A binder for this site has to cover exposed aromatic and aliphatic side chains, spread over helices and loops, while accommodating the charged and polar groups among them. The target is a DUF3037 domain-containing protein from Bacteroidota, and the binder is a nanobody. All structures and outcomes here are model predictions, and none has been checked by experiment.

Target sequence: MQGKHLFEYSIIRYVPKVERGEAINLGIIMFCKELGYLKLKYKLDKVRLRAFHCDADIDNLEMHLRSFELVSIGDETAFGIASLEQTFRFRWLASKRSTILQTSEIHPGFCDDPDEMLAHLFKELVDC

Starting nanobody, numbered sequentially rather than by an antibody scheme: QVQLQESGGGLVQAGSSLRLACAATGSSINFYAMGWYRQAPGKQRGMVAIILSNGDPGYADSVKGRFTISRDNAKNTVYLQMNSLKPEDTATYYCHAVNDDDAGFYIGDYGYWGQGTQVTVSS

Each candidate mutates the parent, the best design so far.

## Positions 52 and 104

What does L52I/G104N do, when L52 in CDR2 rests on target F88 and W92, and G104 in CDR3 hydrogen-bonds through its backbone to target S67?

The ranking hardly moves, and the parent stays. I52 covers the same two rings, as a similar hydrophobe might, while N104 finds no lasting contact.

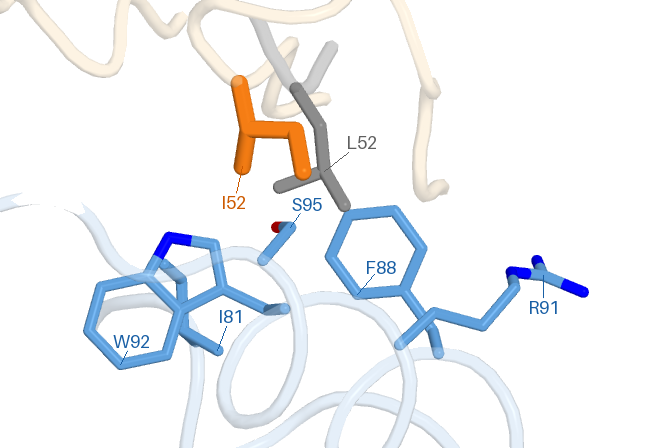
L52I near target F88 and W92, with the old side chain gray, the new one orange and target residues blue. Each close-up shows one of several predicted models, with close polar atoms joined by dashes; the discussion ignores those that don't recur across predictions.

## Valine at 58

CDR2's G58 only grazes target F88, so how does G58V fare?

It ranks lower and is dropped. The model cannot place this binder with confidence. Glycine may allow a close approach or a backbone shape that valine hinders.

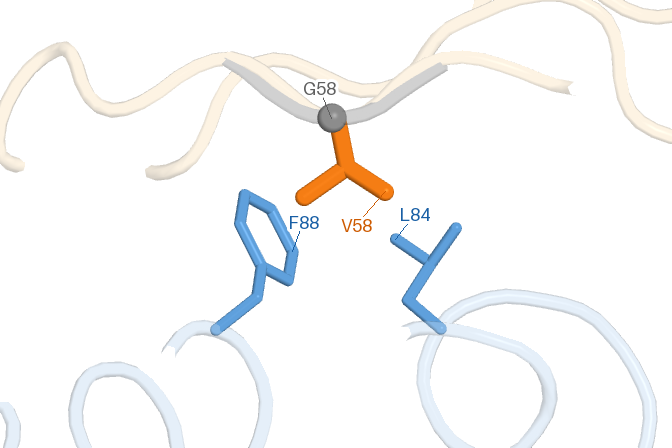
G58V laid onto the parent's pose, beside target L84 and F88.

## Glutamate at 108

What follows from G108E, at a CDR3 position that just brushes target F79?

This candidate ranks higher and becomes the parent. E108 lies against F79, the pose shifts, and binder K64 gains a salt bridge to target E85. Glutamate's methylene groups can cover a ring while its charge stays in water, which may help, as may the new bridge.

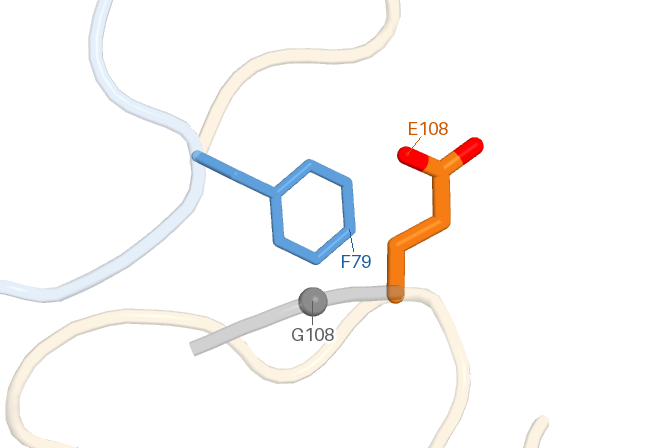
G108E beside target F79, with the old binder laid onto the new pose.

## Leucine at 108

With E108 now against target F79, what is the effect of E108L?

The ranking falls, so glutamate stays. L108 hardly reaches F79, and the pose moves, adding packing by binder I50 and Y106 but breaking the K64 bridge to target E85. Greater hydrophobicity alone does not seem to suit this position.

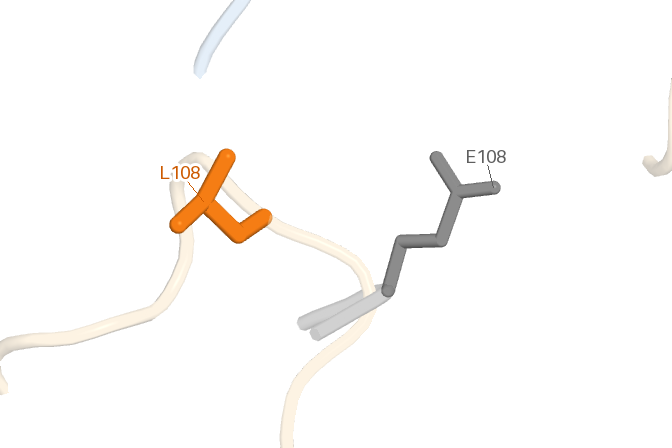
E108L with the old binder laid onto the new pose and no target residue close enough to draw.

## Isoleucine at 58

How does G58I turn out, where the glycine skims target L84 and F88?

It ranks far lower and is discarded. As with valine, no reliable pose emerges, suggesting that a branched side chain does not fit here.

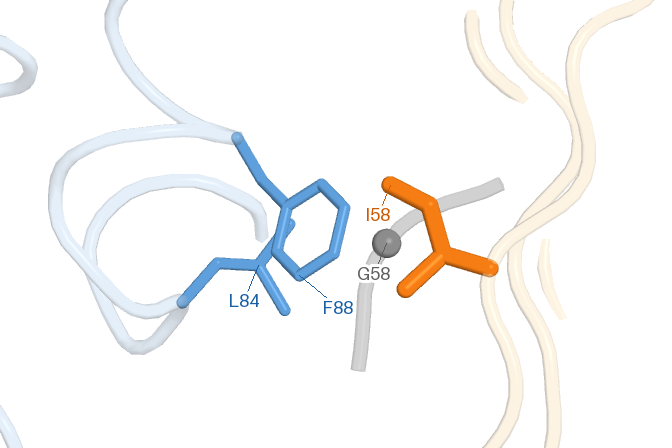
G58I beside target L84 and F88.

## Positions 104 and 108

G104 lightly touches target S67, V71, I81 and W92, while E108 leans on target F79. What comes of G104P/E108G?

The pair ranks below the parent, which is kept. In a shifted pose, P104 makes a backbone hydrogen bond to S67, but G108 gives up most contact with F79. Undoing the earlier glutamate is a plausible cause, though proline's rigidity could contribute.

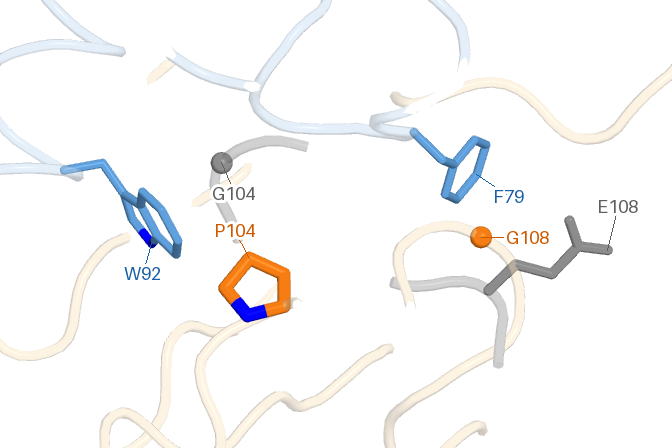
G104P/E108G near target F79 and W92, with the old binder laid onto the new pose.

## Valine at 52

What does L52V change, given that the leucine sits on target F88 and W92?

The two rank about level, and L52 remains. Valine reaches both rings, while binder I50 and H96 add contacts with target G80 and F79, respectively. This patch appears to accept several aliphatic shapes.

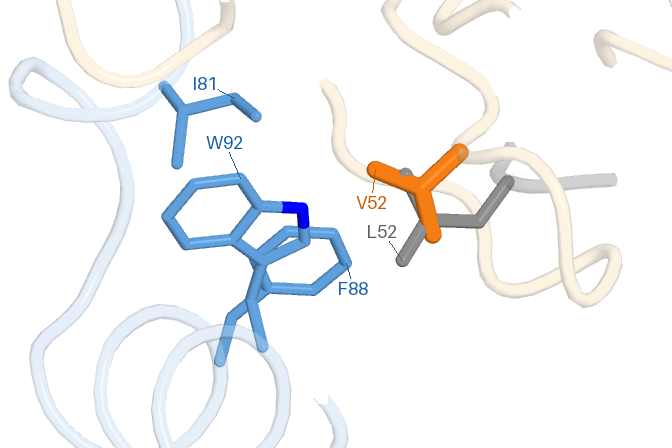
L52V near target I81, F88 and W92.

## Positions 58 and 100

G58 is at the edge of target L84 and F88, and CDR3's D100 has a backbone hydrogen bond to target W92. Where does G58E/D100I land?

It ranks lower and goes no further. The pose shifts, and I100 meets target W92, S95 and R97. E58 touches F88 but brings its negative charge near target E85, which loses its bridge to binder K64. Repulsion may outweigh the added packing, although neither mutation is tested alone.

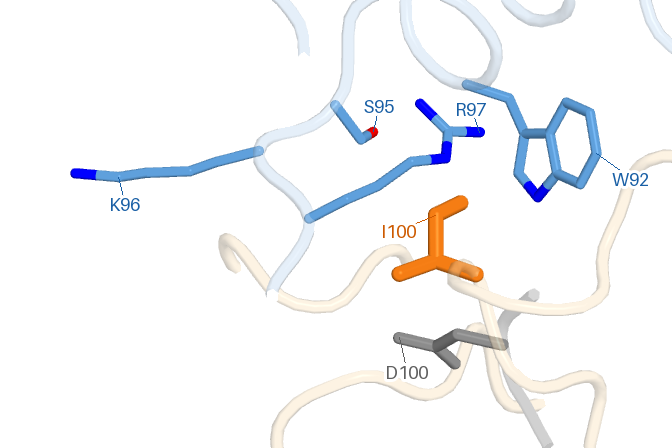
D100I among target W92, S95, K96 and R97.

## Positions 104 and 105

What about G104E/F105W, where G104 skims target S67, V71, I81 and W92, and F105 skims target S67 and G80?

The parent ranks higher and stays. W105 settles on V71, I81 and W92, while E104 scarcely meets S67. A charge near these hydrophobic residues may be costly, but the contacts do not establish the cause.

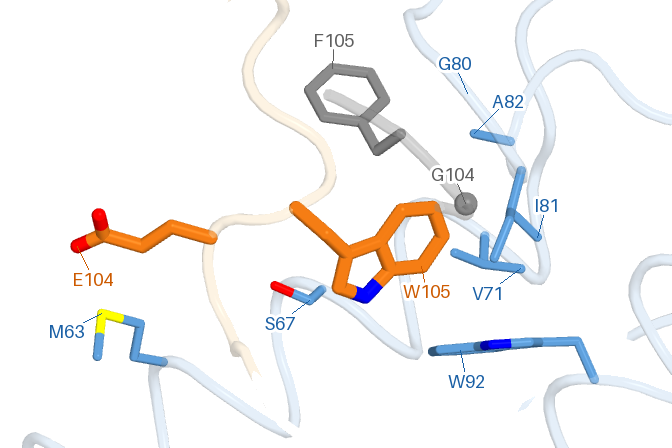
G104E/F105W near target S67, V71, I81 and W92, with the old binder laid onto the new pose.

## Positions 106 and 107

In this parent's CDR3, Y106 has no steady target contact and I107 only brushes target F79. How does Y106L/I107S compare?

It ranks higher, and both mutations are carried forward. L106 packs against target F79 and G80, while S107 remains marginal. Leucine may fit where tyrosine does not, and serine may spare an exposed hydrophobe, but their shares cannot be separated.

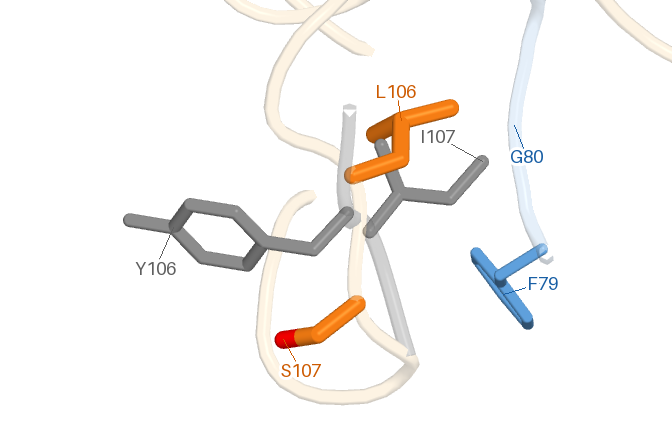
Y106L/I107S beside target F79 and G80.

## Positions 107 and 108

What happens with S107L/E108S, when S107 grazes target F79 and E108 rests on it?

The candidate ranks lower and is set aside. L107 stays peripheral and S108 still meets F79, but binder L106 leaves that ring and binder D101 loses a hydrogen bond to target S98. The cost may lie in how the wider loop sits.

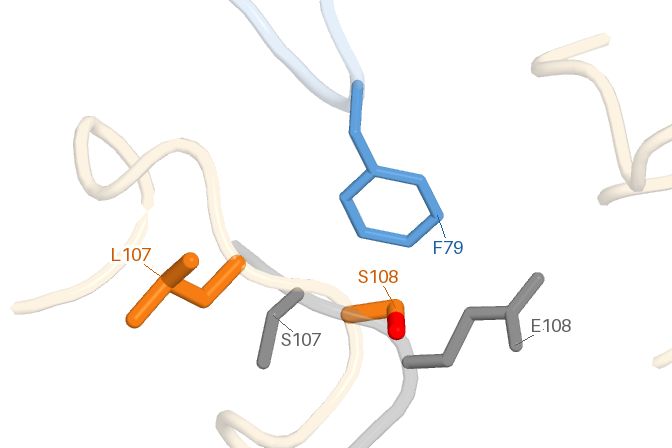
S107L/E108S beside target F79.

## Positions 103 and 105

CDR3's A103 just reaches target G80, I81 and W92, and F105 now lies on target H64 and S67. What does A103L/F105R bring?

The ranking rises, making this the parent. L103 packs against I81 and W92, while R105 has no stable partner. Binder L106 trades target F79 for L70, V71 and A82. Better filling of the hydrophobic surface is a likely reason, though neither mutation can claim sole credit.

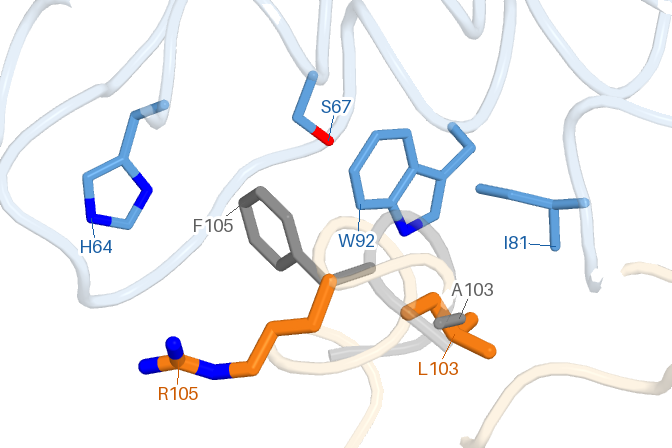
A103L/F105R near target H64, S67, I81 and W92.

## Positions 101 and 107

What results from D101L/S107E, given that CDR3's D101 contacts target R97 and T99 and hydrogen-bonds to target S98, while S107 brushes target F79?

It ranks far below the parent and is dropped. L101 keeps only a faint touch on R97, E107 stays marginal, and binder L106 leaves target L70 and V71. Leucine cannot replace aspartate's side-chain hydrogen bonding, which probably accounts for part of the drop.

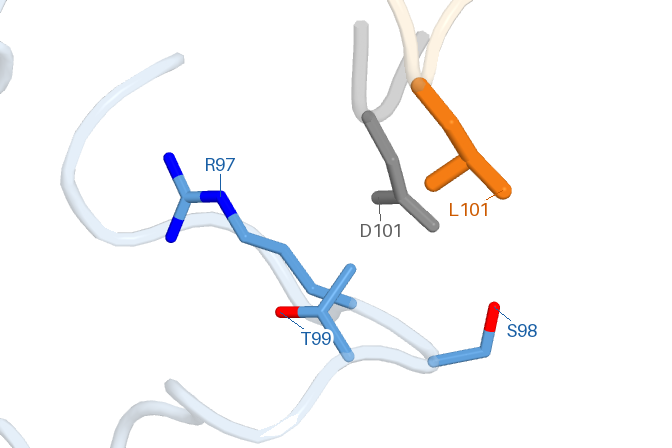
D101L beside target R97, S98 and T99.

## Isoleucine at 103

L103 sits on target I81 and W92, so what does its isomer do in L103I?

The ranking drops steeply, and leucine stays. I103 touches the same residues, yet binder D100 and D101 lose hydrogen bonds to target W92 and the S98 backbone, respectively. Branching next to the backbone may distort the loop.

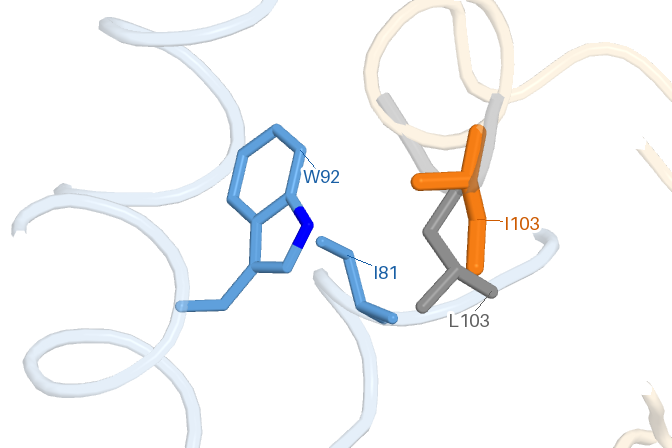
L103I against target I81 and W92.

## Positions 57 and 106

CDR2's P57 has a backbone hydrogen bond to target R91, and L106 covers target L70, V71 and A82. How does P57V/L106F do?

It ranks much lower, so neither mutation is kept. V57 loses the bond and only skims target F88, while F106 meets target V71 and W92 but not L70 or A82. A looser CDR2, an ill-fitting ring or both could be responsible.

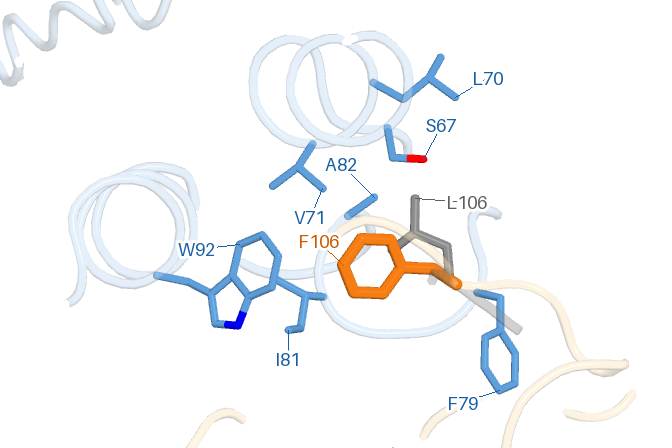
L106F among target L70, V71, A82 and W92.

## Positions 100 and 107

With D100 bonded through its backbone to target W92, and S107 at the fringe of target F79, what does D100E/S107L yield?

The result ranks far lower and is discarded. E100 touches W92 without the bond, and L107 reaches target L70. The pose shifts, taking framework Y37 off F79 and framework M47 off target G80 and I81. That lost framework packing may be the main cost.

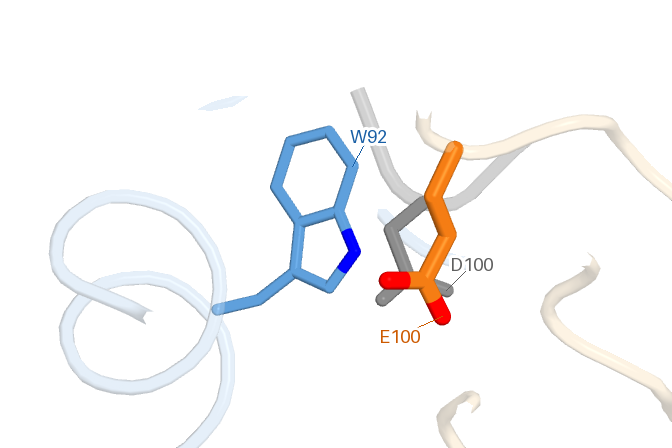
D100E beside target W92, with the old binder laid onto the new pose.

## Tyrosine at 104

What does G104Y do to a position whose backbone hydrogen-bonds to target S67?

It ranks higher and takes over as parent. Y104 keeps the bond and packs against target H64, S67 and W92, even as binder D100 and D101 lose some hydrogen bonding. An aromatic ring seems to cover surface that the asparagine, proline and glutamate tried here do not.

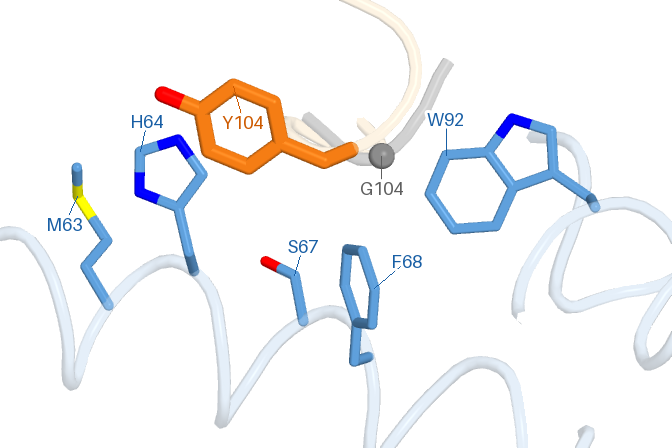
G104Y among target M63, H64, S67, F68 and W92.

## Glycine at 106

L106 now contacts target S67, L70, V71 and A82, so what follows from L106G?

This candidate ranks far lower, leaving the parent in place. G106 only grazes target F79 and G80, and binder Y104 loses its bond to S67. Leucine probably both fills a hydrophobic hollow and steadies the loop.

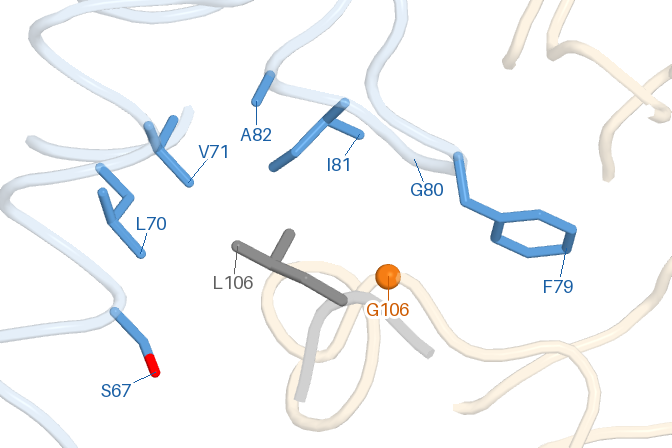
L106G near target S67, L70, V71 and A82.

## What the predictions favor

The best design carries A103L/G104Y/F105R/Y106L/I107S/G108E. It ranks far above the start, with a confidently predicted interface.

Final sequence: QVQLQESGGGLVQAGSSLRLACAATGSSINFYAMGWYRQAPGKQRGMVAIILSNGDPGYADSVKGRFTISRDNAKNTVYLQMNSLKPEDTATYYCHAVNDDDLYRLSEDYGYWGQGTQVTVSS

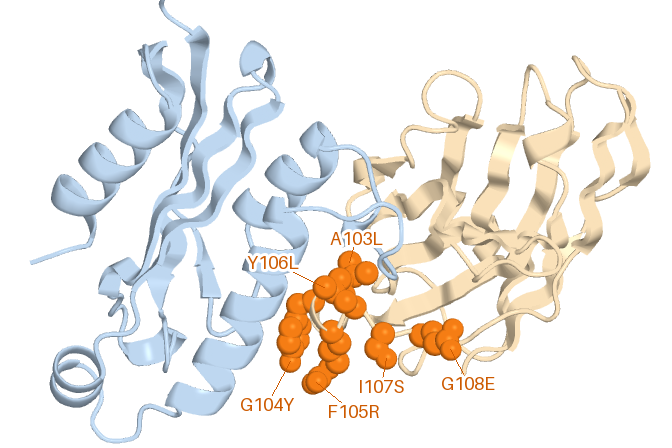
The final complex, with the target pale blue, the binder pale orange and the side chains that differ from the start as orange spheres.

The predictions favor a CDR3 with closely fitted hydrophobic side chains: leucine at 103 on target I81 and W92, tyrosine at 104 on target H64, S67 and W92, and leucine at 106 on target L70, V71 and A82. Beside these, they favor aspartate at 101, bonding to target S98, and glutamate at 108, lying on target F79. Binder R105 and S107 make little direct contact.

Outside CDR3, binder Y37 and W113 also cover target F79, while binder M47, I50 and L52 span target I81, L84, F88 and W92, with some freedom of aliphatic shape at 52. Salt bridges join binder D56 to target R91 and binder K64 to target E85.

The changes to avoid are replacing binder G58, putting isoleucine at 103, stripping the side chain from 106 and swapping E108 for leucine. Less certainly, since the evidence comes from paired mutations, the predictions also argue against changing binder P57, D100 or D101, or adding negative charge near target E85.